Engineer: The target is a DUF493 domain-containing protein from Deferribacter: MNINIDEVIEFPTLYTFKIIGINTEIFKNKVILLFQNKKNKNLKFNLSKSNKYLSVTVEVEVINKDELFEIYKKIKNIQGVTYFL

The starting nanobody, numbered sequentially along its chain, is: EVQLVESGGGLVQAGGSLRLSCAASGSISKYLNVGWYRQAPGKQRVVVASIIVFPITAYSNSVKGRFTISRDNAKNTVYLQMNSLKPEDTAVYYCWLDRHPTREYWGQGTQVTVSS

Backbone model:
Amino acid sequence: MNINIDEVIEFPTLYTFKIIGINTEIFKNKVILLFQNKKNKNLKFNLSKSNKYLSVTVEVEVINKDELFEIYKKIKNIQGVTYFL
Amino acid sequence: EVQLVESGGGLVQAGGSLRLSCAASGSISKYLNVGWYRQAPGKQRVVVASIIVFPITAYSNSVKGRFTISRDNAKNTVYLQMNSLKPEDTAVYYCWLDRHPTREYWGQGTQVTVSS
């Protein structure tokens, strides 16, 4: 992937993350805590048909590319995460 | 604005390999996120692999270690290398590009059929 993020995104921007993990309180709480101090956020939770997985859509204002990268690094390390976008 | 054409699908025996290509009609360097989704008969379209902002790759658990996504911005092409194919990988595979903040683009799909 090219790393010329500043040529593609004008910051600050409203950015949407999609995070899928196991349907546990640990996973859910880790996601909530990750974004608890972010401004202008909206979190939406959806269960998979089998109820095994929790899908979280997070819309949040991201102020620069360093914050965007930091958020993705934290998402990758959440206990129970199975996929993210 | 951008058209995506997948190729490389077909019929393959279990244990085999295929390489999918997604050719874009224009430059893909402006797209933060690129990926592959698949849809098996009677099921929802689900994500298989993506390259996300900065060189972060993500794979579904069912394909980790077997599939590799890559992009070649010079050729305006996204690839999915599929190894150790299983019958459960049978699906229509769709290429996906996401241009933040507003617009995603999808290909028409390419059929992959894995026989036992």
């Amino acid at each position: 992937m090219n790393i010329n993020i500043d040529e593609v995104i004008e910051f600050p921007t409203l950015y949407t993350f999609k995070i899928i993990g196991i349907n546990t309180e640990i996973f859910k709480n880790k996601v909530i805590l990750l974004f608890q101090n972010k401004k202008n956020k909206n979190l939406k939770f959806n269960l998979s048909k089998s109820n095994k997985y929790l899908s979280v859509t997070v819309e949040v204002e991201v102020i620069n590319k360093d914050e965007l990268f930091e958020i993705y690094k934290k998402i990758k390390n959440i206990q129970g995460v199975t996929y993210f976008l | 604005e951008v058209q995506l054409v997948e190729s490389g699908g077909g019929l393959v025996q279990a244990g085999g390999s295929l390489r999918l290509s997604c050719a874009a009609s224009g430059s893909i360097s402006k797209y933060l996120n690129v990926g592959w989704y698949r849809q098996a008969p009677g099921k929802q379209r689900v994500v298989v692999a993506s390259i996300i902002v900065f060189p972060i790759t993500a794979y579904s658990n069912s394909v980790k270690g077997r599939f590799t996504i890559s992009r070649d911005n010079a050729k305006n092409t996204v690839y999915l290398q599929m190894n150790s194919l299983k019958p459960e990988d049978t699906a229509v595979y769709y290429c996906w590009l996401d241009r933040h903040p507003t617009r995603e683009y999808w290909g028409q799909g390419t059929q992959v059929t894995v026989s036992s």

Analyst: Every structure and binding outcome here is computed rather than measured.

Engineer: Does swapping the binder's I to F at position 52 improve or worsen binding?

Analyst: It is predicted to worsen it. I52, in CDR2, nestles against the target's Y72, F84 and L85, while the variant has no reliable bound structure. A rigid ring may be too bulky there.

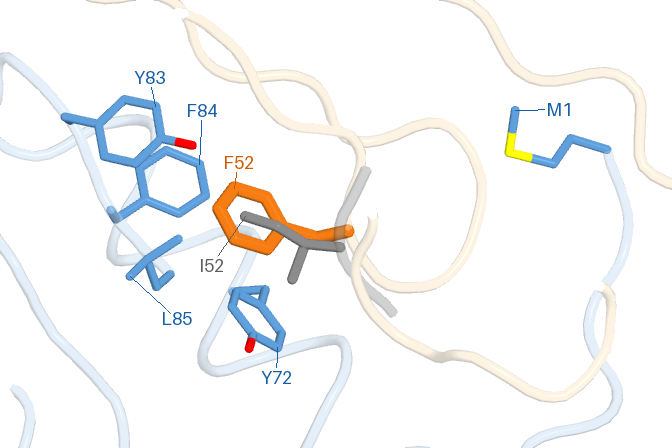
I to F at position 52, with the old side chain gray, the new one orange and target residues including Y72, F84 and L85 blue. In every panel, a dashed line is a polar contact in that particular model; the text follows the consensus of the predictions, so the two can differ.

Engineer: How does V to L at position 53 affect the favourability of binding?

Analyst: It is essentially unaffected in the prediction. This CDR2 residue keeps the target's L68 and Y72 and trades I5 for F69, apparently an even hydrophobic exchange. The baseline keeps valine.

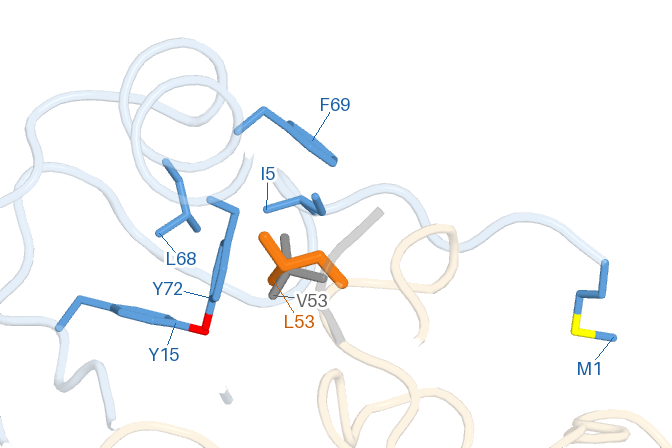
V to L at position 53, with target I5, L68, F69 and Y72.

Engineer: Do S to W at position 50 and A to V at position 58 damage the interface?

Analyst: Yes, predicted binding suffers. In CDR2, S50 hydrogen-bonds to target Y83, including through the backbone, and A58 rests against that tyrosine. The variant cannot be placed confidently; either larger side chain could crowd the spot.

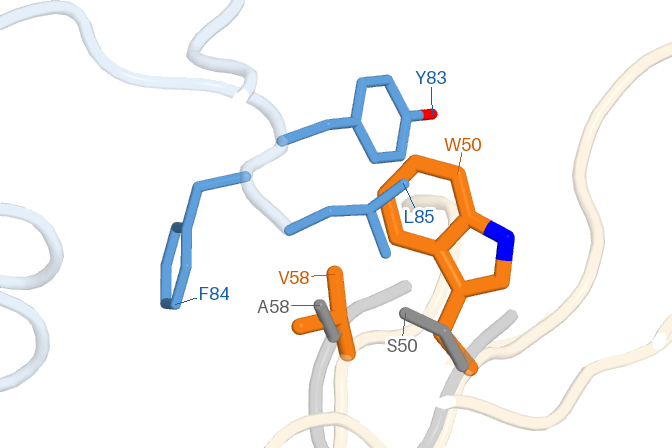
S to W at position 50 and A to V at position 58, with target Y83, F84 and L85.

Engineer: Is F to I at position 54 tolerated without loss of affinity?

Analyst: Yes, with modelled affinity about unchanged. The CDR2 phenylalanine only grazes target M1 and F69, so there seems little to lose, and isoleucine finds target I3. The swap is not kept.

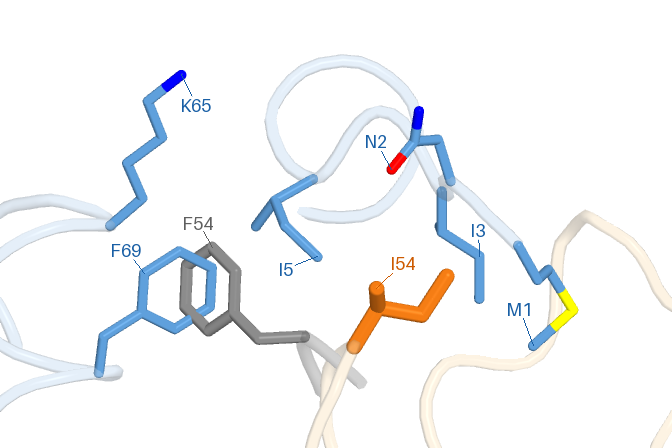
F to I at position 54, with target M1, I3 and F69.

Engineer: Do I to V at position 56 and Y to W at position 59 improve or worsen binding?

Analyst: They worsen predicted binding. In CDR2, I56 lies against target Y72 and F84, while Y59 skims T82 and Y83. No dependable complex emerges. Valine may underfill the hydrophobic patch, but either swap could be responsible.

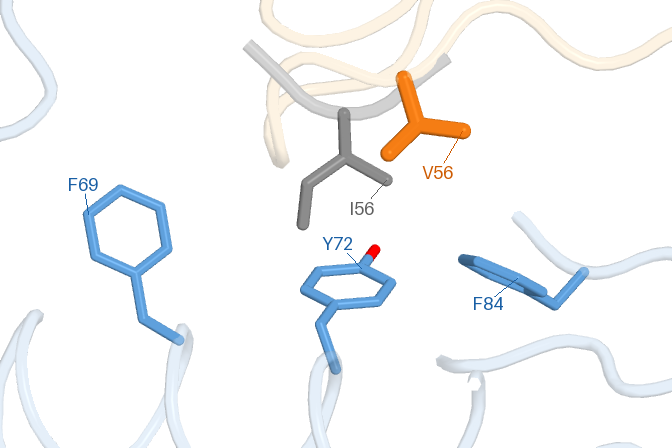
I to V at position 56, with target F69, Y72 and F84.

Engineer: What happens to favourability with N to D at position 33 and I to G at position 51?

Analyst: It is computed to go down. N33 in CDR1 only brushes target Y15, I51 in CDR2 has no lasting contact, and the variant's placement is uncertain. Contacts don't explain this, though added charge or a looser loop might.

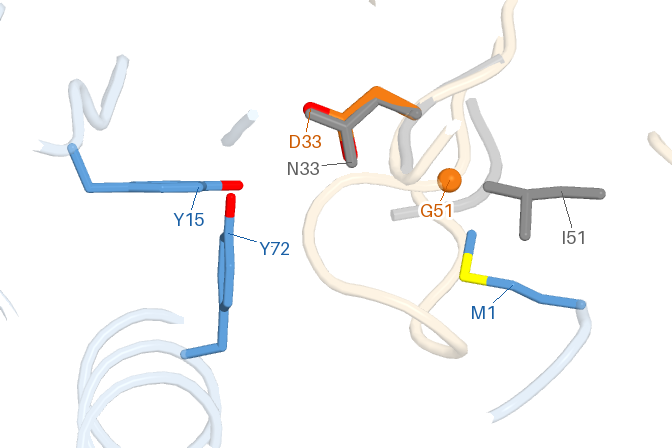
N to D at position 33 and I to G at position 51, overlaid on the baseline pose with target M1, Y15 and Y72.

Engineer: Does Y to H at position 59 damage the interface?

Analyst: Yes, binding is expected to suffer. Tyrosine's faint contact with target T82 and Y83 hardly explains that, and histidine gives no trustworthy pose to inspect. The starting design remains the baseline.

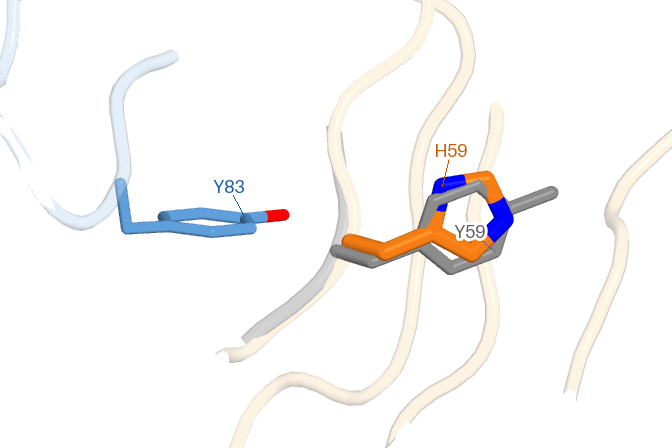
Y to H at position 59, with target Y83.

Engineer: Are V to L at position 53 and P to E at position 55 tolerated together?

Analyst: Yes, and predicted affinity improves greatly, making this the baseline. L53 again meets target L68, F69 and Y72. P55 in CDR2 has no stable partner, whereas glutamate leans on F69. Binder F54 also gains target V8, and A58 a backbone hydrogen bond to Y83. Since leucine alone is neutral, E55 appears decisive, at least beside L53, perhaps because removing proline lets the loop resettle.

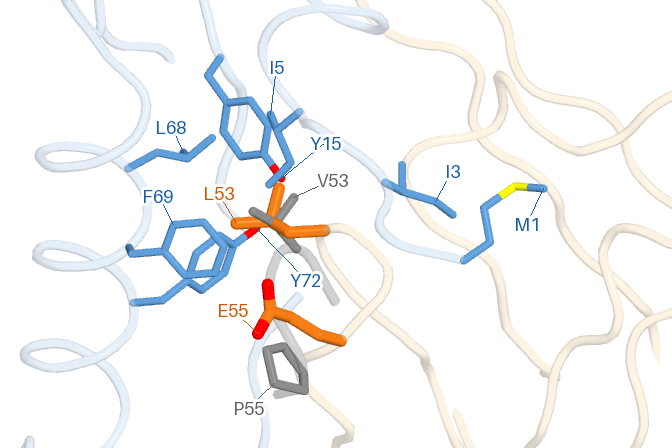
V to L at position 53 and P to E at position 55, with target L68, F69 and Y72.

Engineer: Do L to Y at position 32 and S to F at position 50 improve or worsen binding?

Analyst: They worsen it sharply in the prediction. L32 in CDR1 touches target I9, and S50 hydrogen-bonds to Y83; the variant has no convincing pose. Bulk at 50 is again suspect, though this round doesn't isolate it.

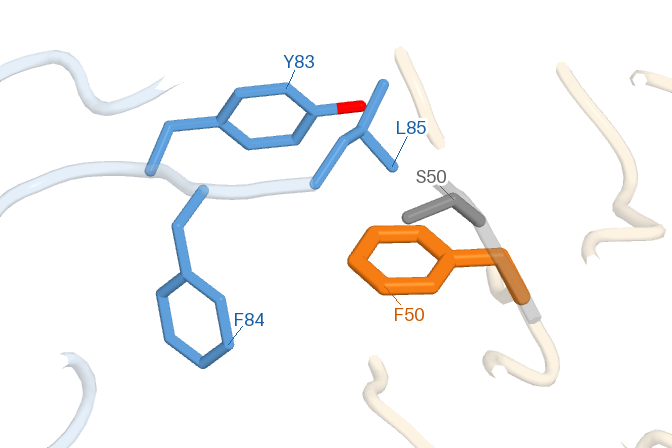
S to F at position 50, with target Y83, F84 and L85.

Engineer: How is favourability affected by S to T at position 29 and L to P at position 53?

Analyst: Predicted favourability goes up, and both swaps join the baseline. In CDR1, S29 grazes target V8, whereas threonine sits against I3. P53 keeps target Y72 and exchanges L68 and F69 for I5. Binder F54 leaves I3 and V8 for L68, F69 and Y72, while N33 loses a hydrogen bond to target Y15. Proline may steer the neighbouring ring onto the hydrophobic helix, but neither swap earns sole credit.

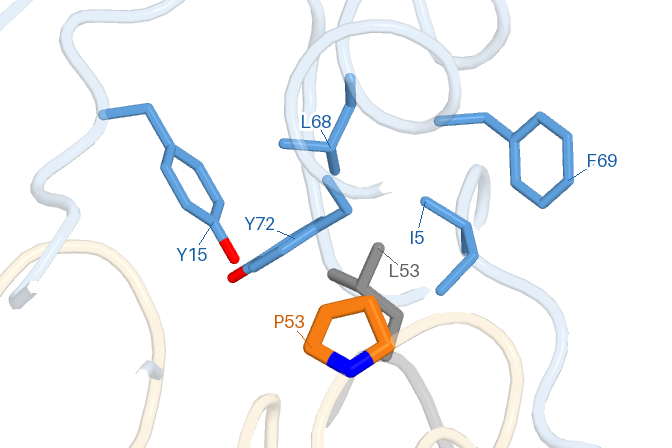
L to P at position 53, with target I5, L68, F69 and Y72.

Engineer: Do T to Y at position 29 and S to M at position 50 damage the interface?

Analyst: Yes, modelled binding suffers badly. The baseline has T29 on target I3 and S50 bonded to Y83, while the variant cannot be positioned reliably. Methionine adds length and lacks serine's hydroxyl, though tyrosine could also be at fault.

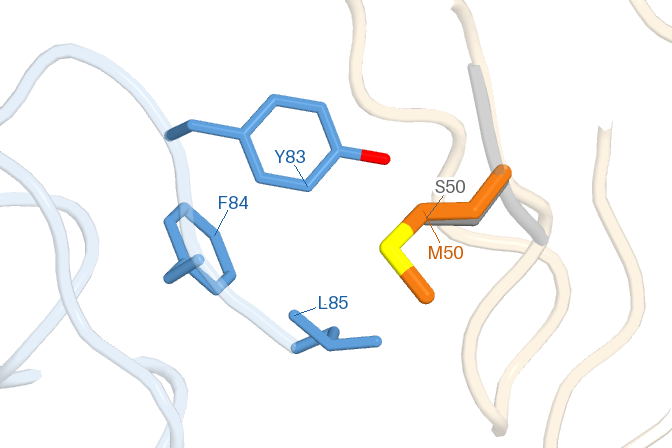
S to M at position 50, overlaid on the baseline pose with target Y83, F84 and L85.

Engineer: Is A to S at position 58 tolerated without loss of affinity?

Analyst: No, predicted affinity drops. Serine keeps target Y83 and adds a hydrogen bond to the F84 backbone, and binder P53 gains L68, so contacts don't explain the loss. Stripping water from the hydroxyl may cost more than the bond repays.

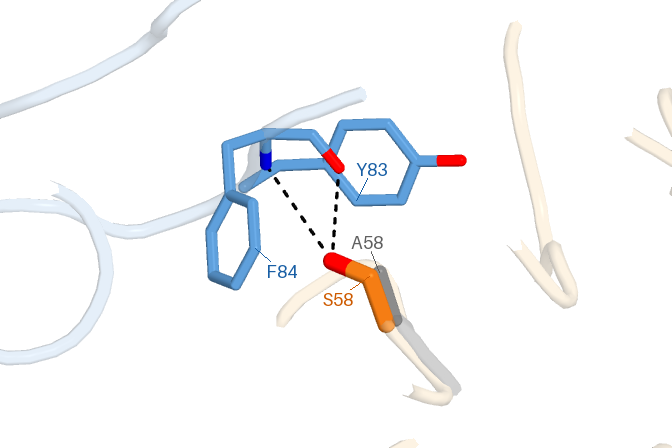
A to S at position 58, with target Y83 and F84.

Engineer: Do L to F at position 32 and Y to I at position 59 improve or worsen binding?

Analyst: Neither; the prediction looks neutral, so the baseline stands. F32 keeps target I9 and Y15 but loses V8, and I59, like tyrosine, skims T82 and Y83. Binder P53 gains L68, F54 gains K65, and A58 gains a backbone hydrogen bond to Y83, without net benefit.

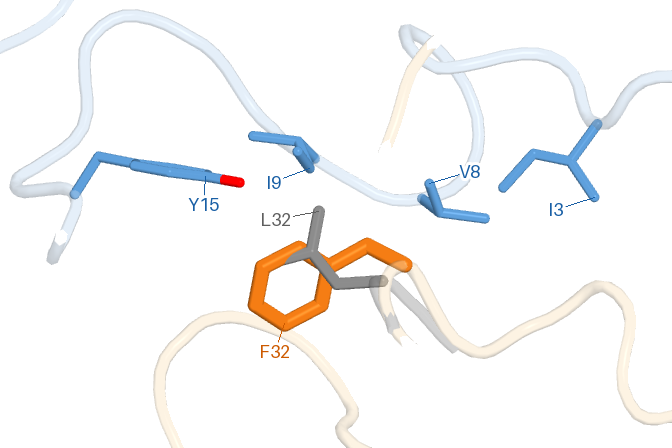
L to F at position 32, with target V8, I9 and Y15.

Engineer: How does Y to D at position 59 affect favourability?

Analyst: It is predicted to fall. Both residues only brush target T82 and Y83, so contacts give no explanation. With histidine also worse and isoleucine tolerated in a pair, hydrophobic character may help support the loop.

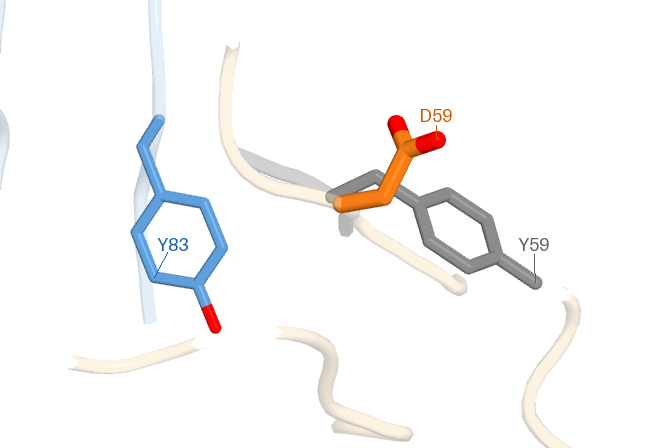
Y to D at position 59, with target Y83.

Engineer: Does P to R at position 101 damage the interface?

Analyst: No, it is expected to benefit binding, and it enters the baseline. The CDR3 proline makes no sustained contact, whereas arginine reaches target L14, plausibly laying its long hydrocarbon stem against the leucine.

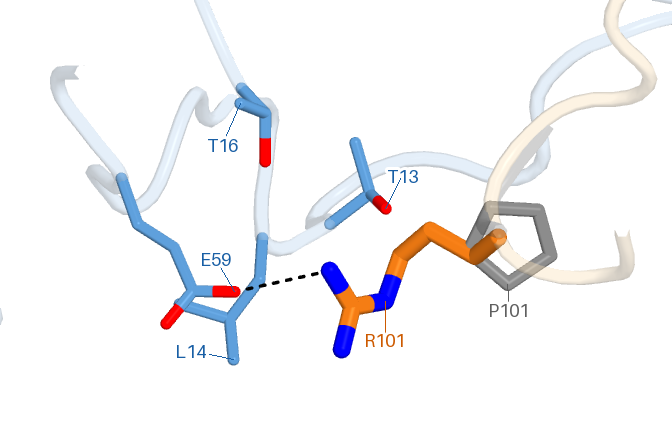
P to R at position 101, with target T13, L14, T16 and E59.

Engineer: Are K to R at position 30 and R to G at position 101 tolerated?

Analyst: No, much predicted affinity is lost. CDR1 position 30 grazes target V8 either way, but glycine gives up L14. Binder L32 also loses Y15, framework N61 loses T82, and H100 loses its hydrogen bond to T13. A loosened CDR3 seems the likelier cause, though the swaps aren't separated.

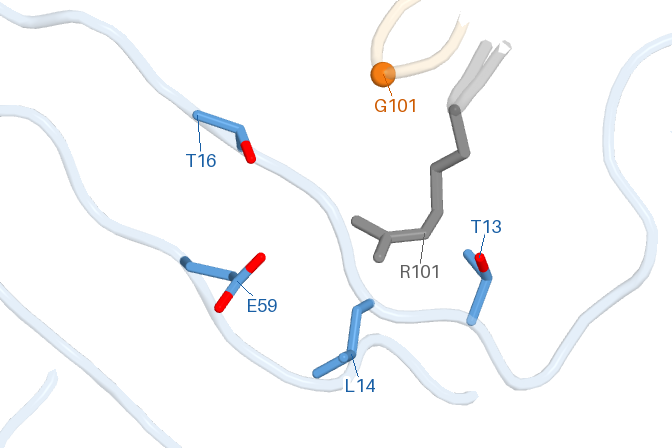
R to G at position 101, with target T13, L14, T16 and E59.

Engineer: Which design is best overall?

Analyst: The one carrying T29, P53, E55 and R101, with a confidently modelled interface and far better predicted binding than the start: EVQLVESGGGLVQAGGSLRLSCAASGSITKYLNVGWYRQAPGKQRVVVASIIPFEITAYSNSVKGRFTISRDNAKNTVYLQMNSLKPEDTAVYYCWLDRHRTREYWGQGTQVTVSS

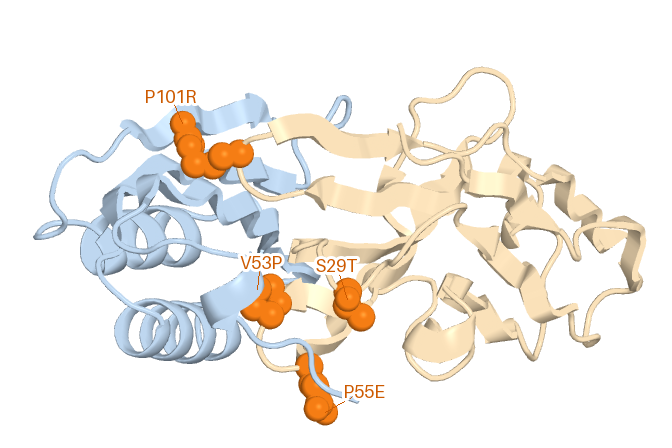
The whole final complex, with the target pale blue, the binder pale orange and side chains that differ from the start as orange spheres.

Engineer: What does this target want from a binder?

Analyst: The predictions favour a largely hydrophobic CDR2. Binder I52 and I56 cover target Y72 and F84, while P53 and F54 together cover I5 and the helix face from K65 to Y72. Beside target Y83, they favour small residues: a hydrogen-bonding serine at 50 and alanine at 58. Glutamate is preferred to proline at 55, where it ends up against target N2.

Around that core, binder T29 meets I3, L32 meets V8, I9 and Y15, V47 meets Y83, and W96 meets L85. H100 hydrogen-bonds to T13, and a long arginine at 101 reaches L14.

The predictions disfavour phenylalanine at 52, serine at 58, and histidine or aspartate at 59. Bulky residues at 50 and glycine at 101 also look worth avoiding, though that evidence comes only from paired swaps.